The target was the chloroplastic peptidyl-prolyl cis-trans isomerase FKBP13 from Arabidopsis thaliana.

Target sequence: ETTSCEFSVSPSGLAFCDKVVGYGPEAVKGQLIKAHYVGKLENGKVFDSSYNRGKPLTFRIGVGEVIKGWDQGILGSDGIPPMLTGGKRTLRIPPELAYGDRGAGCKGGSCLIPPASVLLFDIEYIGKA

Starting antibody Fv, numbered sequentially along its heavy (H:) and light (L:) chains: VH: QVQLVQSGAEVKKPGASVKVSCKGSGYDFEAYFIHWVRQAPGQRLEWIGEILVILGIAKYNQKFKGRVTLTVDISASTAYMELSSLRSEDTAVYYCARNTFLSNVNFYIWGQGTLVTVSS VL: DVVMTQSPLSLPVTPGEPASISCRSSQSLLYSGGLSYLNWYLQKPGQSPQLLIYGASNRASGVPDRFSGSGSGTDFTLKISRVEAEDVGVYYCMQASKYPTTFGQGTKVEIK

Co-folded model of the target and the binder:
């Protein structure tokens, strides 16, 4: 019920908390991988979920196909160990590693992700695609 | 394999409309933006707009305000760009391109382009 | 709109020699934390654009080491350390920091 997560904060401001440390291989830059996720604003509002679509996202890691916070948070970076296959990690991503001042999904004065948003992502690293 | 396949070339008269399709395959179509970019002969690339596929939320370059409509048909994995009140200067190759909703507009995958010719 | 200005617009090169292309934006592309949302694309004759560099300095997947990008804020450079025949085409910078997304005029690289 309560999913209390004590974040480890890296020098970049990217923070993580591992709920499950995986057993399989770590992701390798340029590899095609699969991950499930739930994306939330800091207030807990969910803006996207791969579970709601019934399939994980398939993408190339470490090459800018996803936001910088994902590339760093899954591959690892200074202060953040790489995720292992089967792992479940929550990332707290500052806006400079996400959508910055631009935001995303904006119509009129309302945005799905407002400018300067800190994002929370629950990530399940499924493995190599 | 991941690809975007666009509809064929079009010849239109001034004042008409054109609707170009862009069918995605090999990936989770719903997890992406589809962007539209055009290139008139000998000219630079010009961004027309983007649509967040899962929600159908479109944002347009103001240059095209009132003349362009972006839509999606998720069940068909297809995005559409409709440009109305065509002028001779709208003659261009129209491209679709994708980026994940989770990215900062890095276009790895482009459609092959659709030539739209507007002539009297 | 952010105006992107490339220099030179035409760049004849000898194979094996270096090439350098400049891109300047009319407004800073810098976000807090030092990031610039600037991309470089190559459009080979008769083809769709292909991504070379993202975030000013990161090579896209599959792009050879001879391509490198640098710069921040308003001034950006694409370098090709040793031009090969397959590198001919038109190079475009693109900014995605501010709506609308805008491109430079293009730099045509050709073998002389």
């Amino acid at each position: 019920e309560t999913t209390s997560c004590e974040f480890s904060v890296s020098p970049s401001g990217l923070a993580f908390c591992d709920k499950v440390v995986g057993y399989g291989p770590e992701a390798v830059k340029g590899q095609l991988i699969k991950a499930h996720y739930v994306g939330k604003l800091e207030n807990g509002k969910v803006f996207d979920s791969s579970y709601n679509r019934g399939k994980p996202l398939t993408f190339r890691i470490g090459v800018g196909e996803v936001i910088k916070g994902w590339d760093q948070g899954i591959l690892g970076s200074d202060g953040i160990p790489p995720m292992l296959t089967g792992g479940k990690r929550t990332l707290r991503i500052p806006p400079e590693l996400a959508y910055g001042d631009r935001g995303a999904g904006c119509k009129g004065g309302s945005c799905l992700i407002p400018p300067a948003s800190v994002l929370l992502f629950d990530i399940e690293y499924i493995g190599k695609a | 394999q991941v690809q975007l396949v666009q509809s064929g070339a079009e010849v239109k008269k001034p004042g008409a409309s054109v609707k170009v399709s862009c069918k995605g395959s090999g990936y989770d179509f719903e997890a992406y933006f589809i962007h539209w970019v055009r290139q008139a002969p000998g000219q630079r690339l010009e961004w027309i707009g983007e649509i967040l596929v899962i929600l159908g939320i479109a944002k347009y370059n103001q240059k095209f305000k009132g003349r362009v409509t972006l839509t999606v048909d998720i069940s068909a994995s297809t995005a559409y760009m409709e440009l109305s009140s065509l002028r001779s200067e709208d003659t261009a190759v129209y491209y679709c391109a994708r980026n994940t909703f989770l990215s900062n507009v890095n276009f790895y995958i482009w459609g092959q382009g659709t030539l739209v010719t507007v002539s009297s | 709109d952010v105006v992107m200005t490339q220099s030179p617009l035409s760049l004849p090169v000898t194979p094996g020699e270096p090439a350098s292309i400049s891109c300047r934006s009319s407004q800073s592309l810098l976000y807090s934390g030092g990031l610039s949302y600037l991309n470089w694309y190559l459009q080979k004759p008769g083809q769709s654009p292909q991504l070379l560099i993202y975030g000013a300095s990161n090579r896209a997947s599959g792009v050879p080491d001879r391509f490198s990008g640098s710069g921040s804020g308003t001034d950006f450079t694409l370098k090709i350390s040793r031009v090969e025949a397959e590198d001919v085409g038109v190079y475009y910078c693109m900014q995605a920091s501010k709506y609308p997304t805008t491109f430079g005029q293009g730099t045509k690289v050709e073998i002389k």

All structures and outcomes here came from computation, not from experiment.

The first step examined H:A31V/H:L55Y/H:Y108H. H:Ala31 had grazed the target's Arg53 and Leu57 (target residues carry no prefix), H:Leu55 had rested on Leu112, and H:Tyr108 had lain against Val63 and Glu65, hydrogen-bonding to the Val63 backbone. Predicted binding was diminished, so the starting design was kept. H:Val31 met Arg53 and H:Tyr55 bonded to the Phe47 backbone, but H:His108 lost Val63, which may have outweighed those gains.

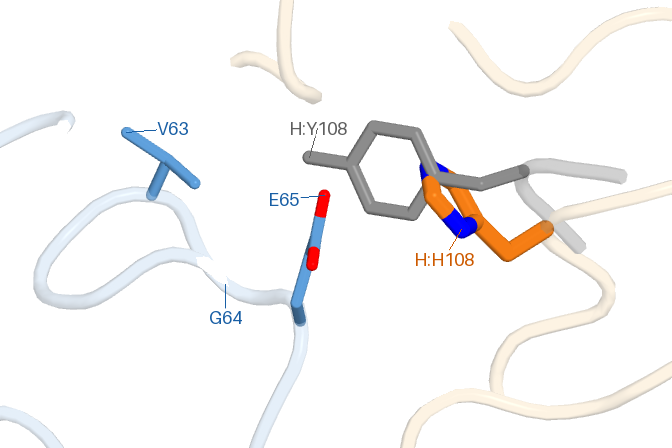
H:Y108H beside Val63, Gly64 and Glu65, with the old side chain gray, the new one orange and target residues blue. Each close-up shows one of several predicted models, with close polar atoms joined by dashes; a bond that most other predictions lack is treated as absent in the text.

In L:S97R/L:Y99W, the serine had skimmed Arg102 and the tyrosine had leaned on it. With these substitutions, binding was predicted to be better, and both were carried forward. L:Trp99 stayed against Arg102, while L:Arg97 formed a salt bridge with Asp101. A long cationic side chain reaching that carboxylate plausibly helped, though the two changes came together.

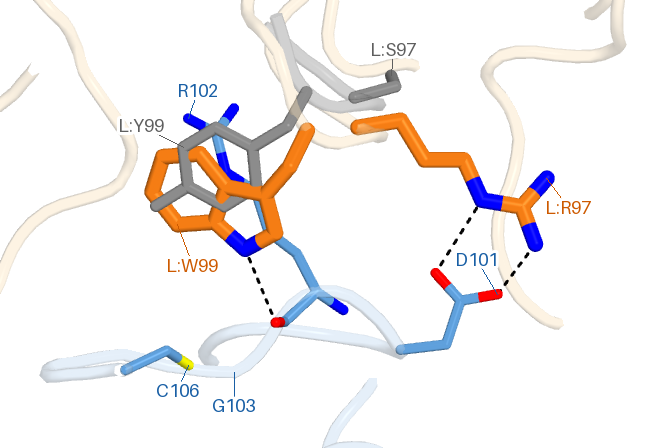
L:S97R/L:Y99W near Asp101 and Arg102.

H:L102I/H:Y108M changed the leucine nestled among Tyr37, Trp70 and Phe121 and the tyrosine bonded to Val63. Relative to the best design so far, the pair seemed to strongly disfavor complex formation in the model. H:Ile102 kept the aromatic neighbors, but H:Met108 lost Val63. Either that loss or an awkward fit of the β-branched isoleucine could have been responsible.

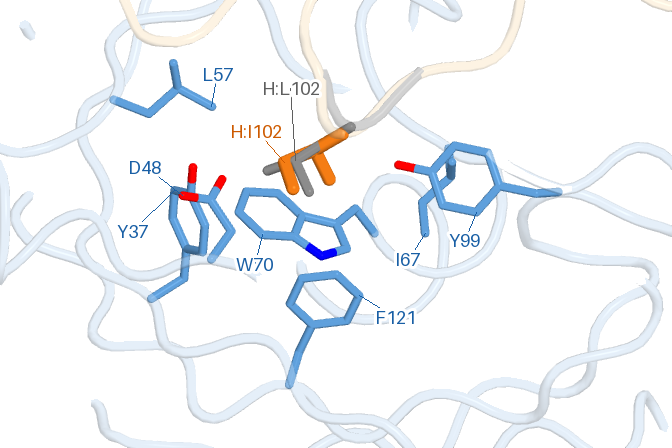
H:L102I among Tyr37, Ile67, Trp70 and Phe121.

Next came H:S103N/H:Y108H/L:S32G. H:Ser103 had touched Val66, H:Tyr108 had covered Val63 and Glu65, and L:Ser32 had brushed Glu96. Computed binding was greatly diminished. H:Asn103 sat against Ile67, H:His108 retained only Glu65, and L:Gly32 made no lasting contact. H:Thr100 also lost its bond to the Glu65 backbone, suggesting a looser hold on this stretch of the target.

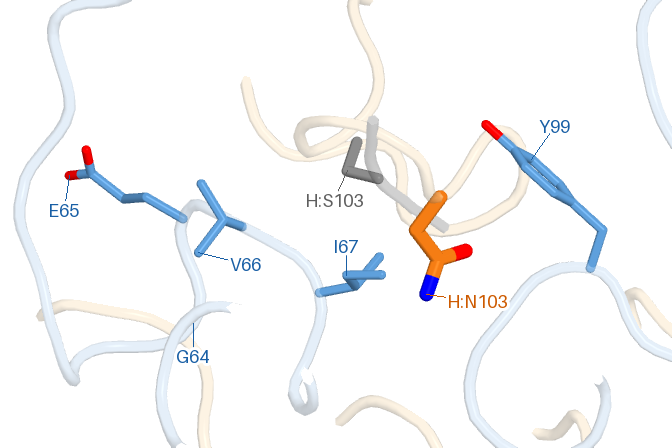
H:S103N beside Glu65, Val66 and Ile67.

H:D28E/H:Y108H/L:S32K altered the same tyrosine and light-chain serine, plus an aspartate that had paired with Arg53 and touched Lys55. Binding was expected to be poorer. The antibody shifted, with H:Glu28 against Leu57, H:His108 scarcely reaching Glu65 and L:Lys32 grazing Pro95 and Glu96. Losing both the salt bridge and the Val63 bond offered a likely explanation.

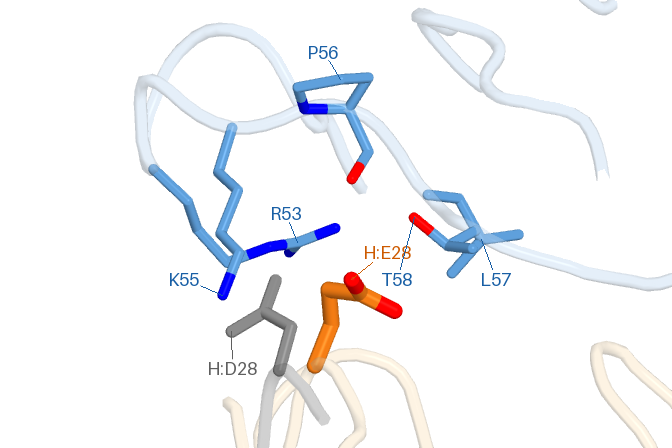
H:D28E near Arg53, Lys55 and Leu57.

H:N104P replaced an asparagine that had hydrogen-bonded to the Ala98 backbone. It seemed to leave modelled complex formation about the same and was not kept. Proline lay against Ile67, so nonpolar contact may have compensated for the missing bond.

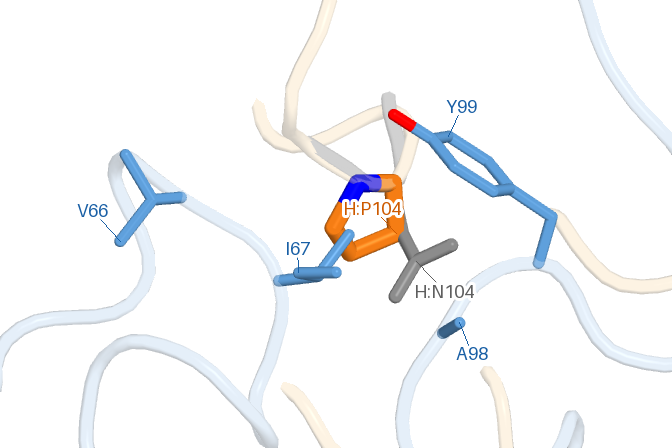
H:N104P near Ile67 and Ala98.

The next step examined H:K59W, at a lysine that had only just reached Cys106. Predicted binding fell sharply. The tryptophan spread over Gly105, Cys106 and Lys107 and bonded to the Cys106 backbone. These contacts did not explain the result, a reminder that more contact need not mean a better design.

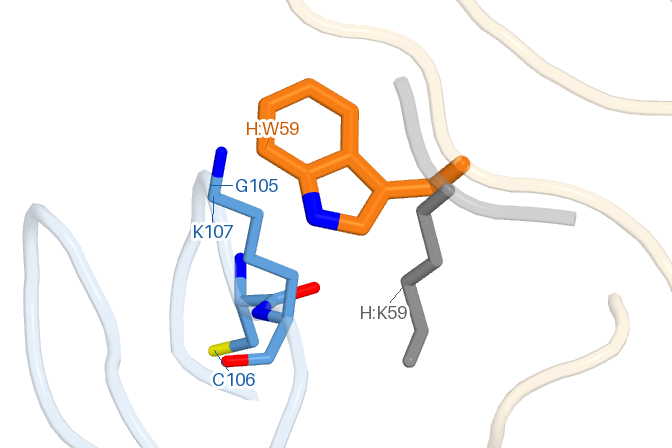
H:K59W beside Gly105, Cys106 and Lys107.

H:S103N was then made alone, at the serine touching Val66. Binding was predicted to be comparable, and serine stayed. The new amide bonded to the Gly64 and Glu65 backbones, but H:Asn104 lost its bond to Ala98, perhaps an even trade. This substitution by itself therefore did not account for the large drop in the fourth step.

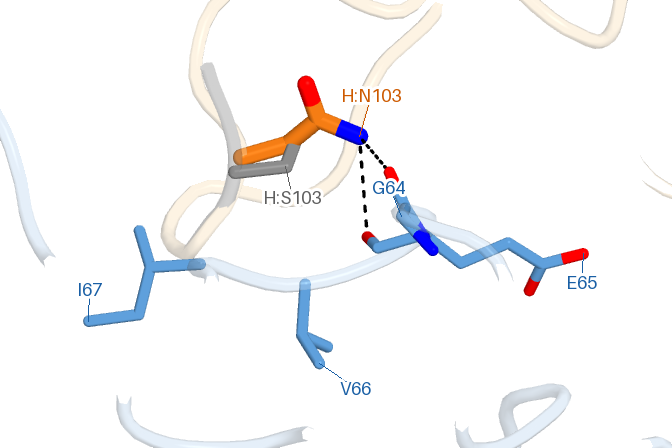
H:S103N alongside Gly64, Glu65 and Val66.

In H:K59V/H:F101N/L:L35E, the lysine had grazed Cys106, the phenylalanine had contacted Phe47, Asp48, Leu112 and Ile113, and the leucine had touched Lys68. Computed complex formation appeared largely unaffected, and the set was dropped. H:Asn101 kept only a backbone bond to Tyr99, while H:Val59 met Cys106 and L:Glu35 formed a salt bridge with Lys68. Either gains balanced losses or the phenyl ring had contributed little.

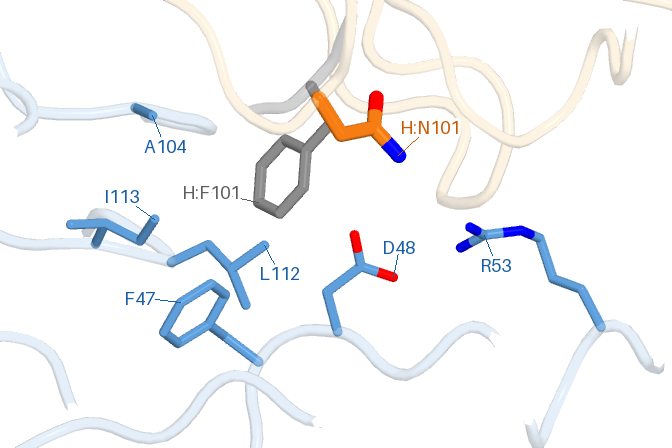
H:F101N near Phe47, Asp48, Leu112 and Ile113.

H:S103N/H:N104P combined substitutions at the residues contacting Val66 and Ala98. Predicted binding was essentially unchanged, so the best design so far stood. H:Asn103 bonded to the Glu65 backbone and H:Pro104 rested on Ile67, apparently exchanging contacts without net benefit, as each had separately.

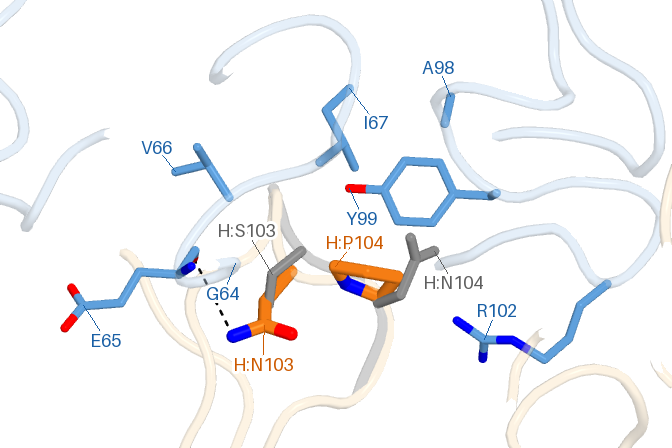
H:S103N/H:N104P near Glu65, Val66, Ile67 and Ala98.

L:Y31L/L:A96E changed a tyrosine spanning Pro95, Glu96, Gly100 and Asp101, and an alanine whose backbone bonded to Arg102. Binding was expected to be far poorer. The antibody moved on the target, and L:Leu31 reached only Glu96, although L:Glu96 preserved the backbone bond. The added bulk and charge of glutamate, the missing ring, or both may have forced the shift.

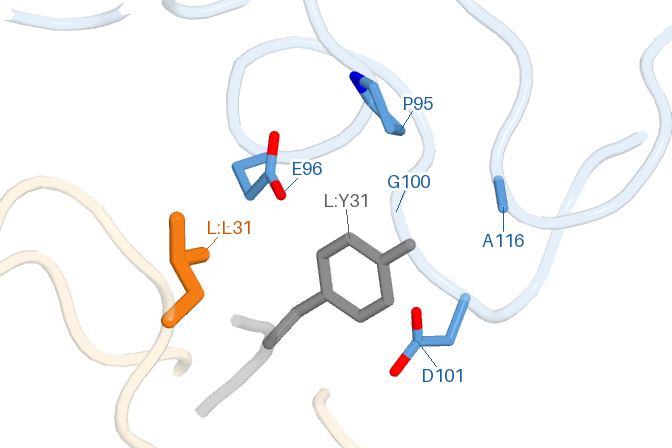
L:Y31L beside Pro95, Glu96, Gly100 and Asp101.

H:N104V/L:Y31Q/L:A56V replaced that tyrosine again, along with the asparagine bonded to Ala98 and an alanine with no stable target contact. The model suggested that this disfavored complex formation. H:Val104 touched Tyr99, L:Gln31 bonded to the Asp101 backbone but left Pro95 and Glu96, and L:Val56 remained out of contact. Reduced coverage of this loop may have mattered, but no single cause was isolated.

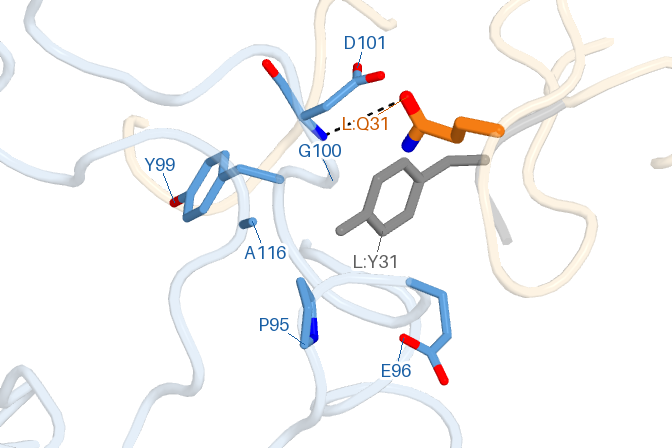
L:Y31Q near Pro95, Glu96, Gly100 and Asp101.

L:W99Q removed the indole lying against Arg102. Computed binding was little affected, and tryptophan was retained. Glutamine made no persistent contact, while H:Ser103 and H:Asn104 picked up hydrogen bonds to Arg102. The ring thus seemed dispensable, pointing indirectly to L:Arg97 as the source of the second step's gain.

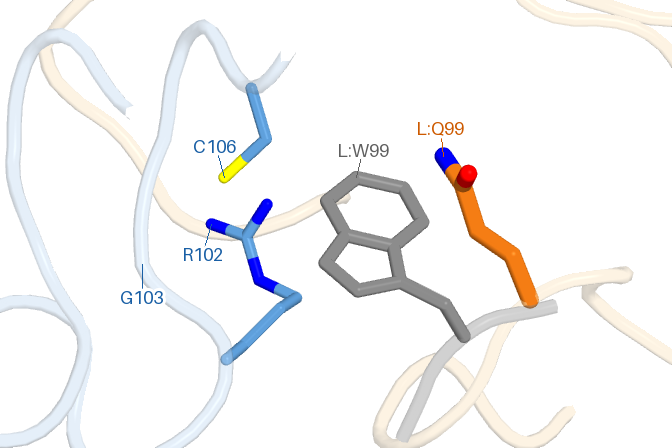
L:W99Q near Arg102, Gly103 and Cys106.

H:I54Y/H:L55Y/H:S103N changed residues that had touched Arg53, Leu112 and Val66, respectively. Binding was predicted to be better, and all three were carried forward. H:Tyr54 stayed on Arg53, H:Tyr55 kept Leu112 while hydrogen-bonding to Asp48 and the Phe47 backbone, and H:Asn103 bonded to the Gly64 and Val66 backbones. Adding polar bonds while preserving each residue's packing probably helped.

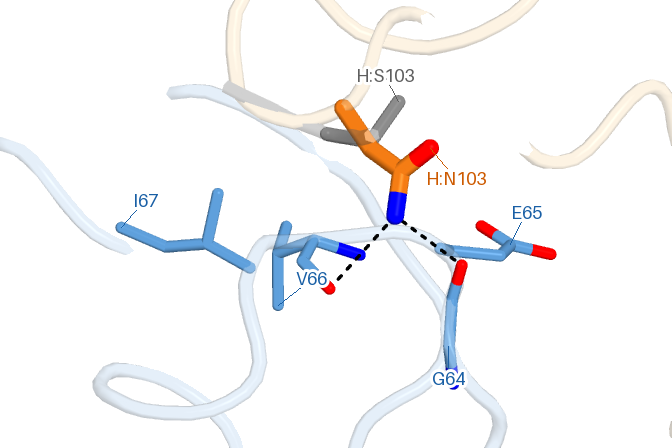
H:S103N beside Gly64, Glu65 and Val66.

L:Y31L was then made alone, at the tyrosine covering Pro95, Glu96, Gly100 and Asp101. It seemed to leave predicted complex formation about the same, and tyrosine stayed. Leucine still reached Glu96 and Gly100, which apparently sufficed. The large drop in the eleventh step therefore more likely arose from L:A96E or from the combination.

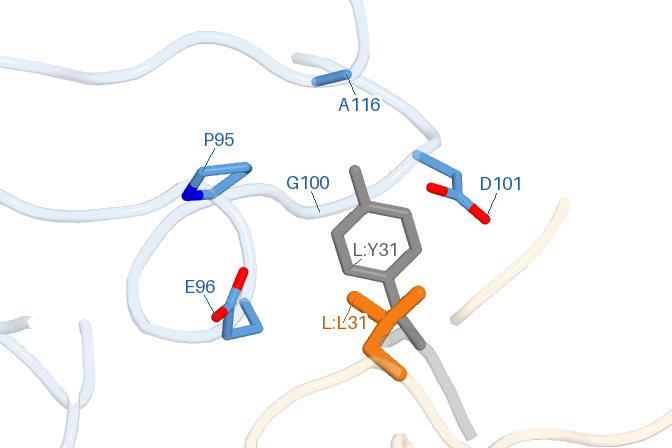
L:Y31L near Pro95, Glu96, Gly100 and Asp101.

H:F101I replaced the ring contacting Phe47, Asp48 and Leu112. Modelled binding was slightly enhanced, and the substitution was kept. Isoleucine only grazed the target, but H:Thr100 reached Leu57 and H:Leu102 took over the backbone bond to Tyr99. The smaller side chain may have let the loop settle.

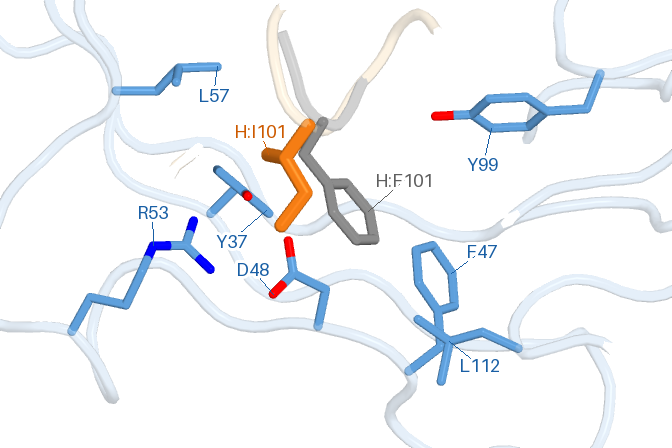
H:F101I near Phe47, Asp48, Leu57, Tyr99 and Leu112.

H:Y55L restored leucine in place of the tyrosine that had touched Leu112 and bonded to Asp48 and the Phe47 backbone. Binding was expected to be poorer, so tyrosine remained. Leucine kept only Leu112, having no hydroxyl to make either bond. This reversal isolated a contribution from H:Tyr55, probably through those hydrogen bonds.

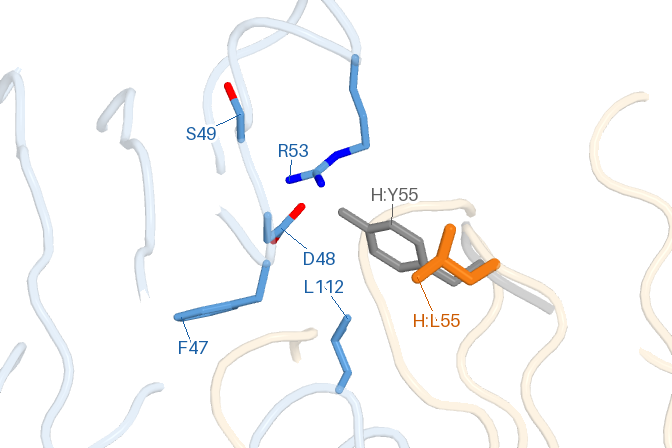
H:Y55L beside Phe47, Asp48 and Leu112.

The best design overall carried H:I54Y/H:L55Y/H:F101I/H:S103N/L:S97R/L:Y99W and was predicted to bind far better than the starting antibody, with a confidently modelled interface.

Final sequence: VH: QVQLVQSGAEVKKPGASVKVSCKGSGYDFEAYFIHWVRQAPGQRLEWIGEILVYYGIAKYNQKFKGRVTLTVDISASTAYMELSSLRSEDTAVYYCARNTILNNVNFYIWGQGTLVTVSS VL: DVVMTQSPLSLPVTPGEPASISCRSSQSLLYSGGLSYLNWYLQKPGQSPQLLIYGASNRASGVPDRFSGSGSGTDFTLKISRVEAEDVGVYYCMQARKWPTTFGQGTKVEIK

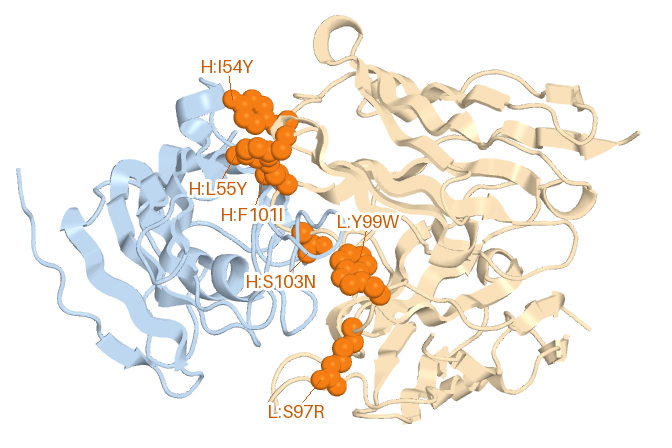
The whole final complex, with the target pale blue, the antibody pale orange and the side chains that differ from the start as orange spheres.

Against this target, the predictions favored a binder with H:Leu102 seated among Tyr37, Trp70 and Phe121, and with H:Thr100, H:Asn103, H:Asn106, H:Tyr108 and L:Tyr54 hydrogen-bonding to the backbone from Gly62 to Val66. They also favored H:Tyr55, which combined packing on Leu112 with bonds to Phe47 and Asp48, and probably the long cationic L:Arg97 opposite Asp101. Aromatic rings seemed optional at H:101, L:31 and L:99. The predictions argued against tryptophan at H:59 and, less directly, glutamate at L:96. Every set that replaced H:Tyr108 fared worse, so its ring and hydroxyl appeared worth preserving, although it was never changed alone.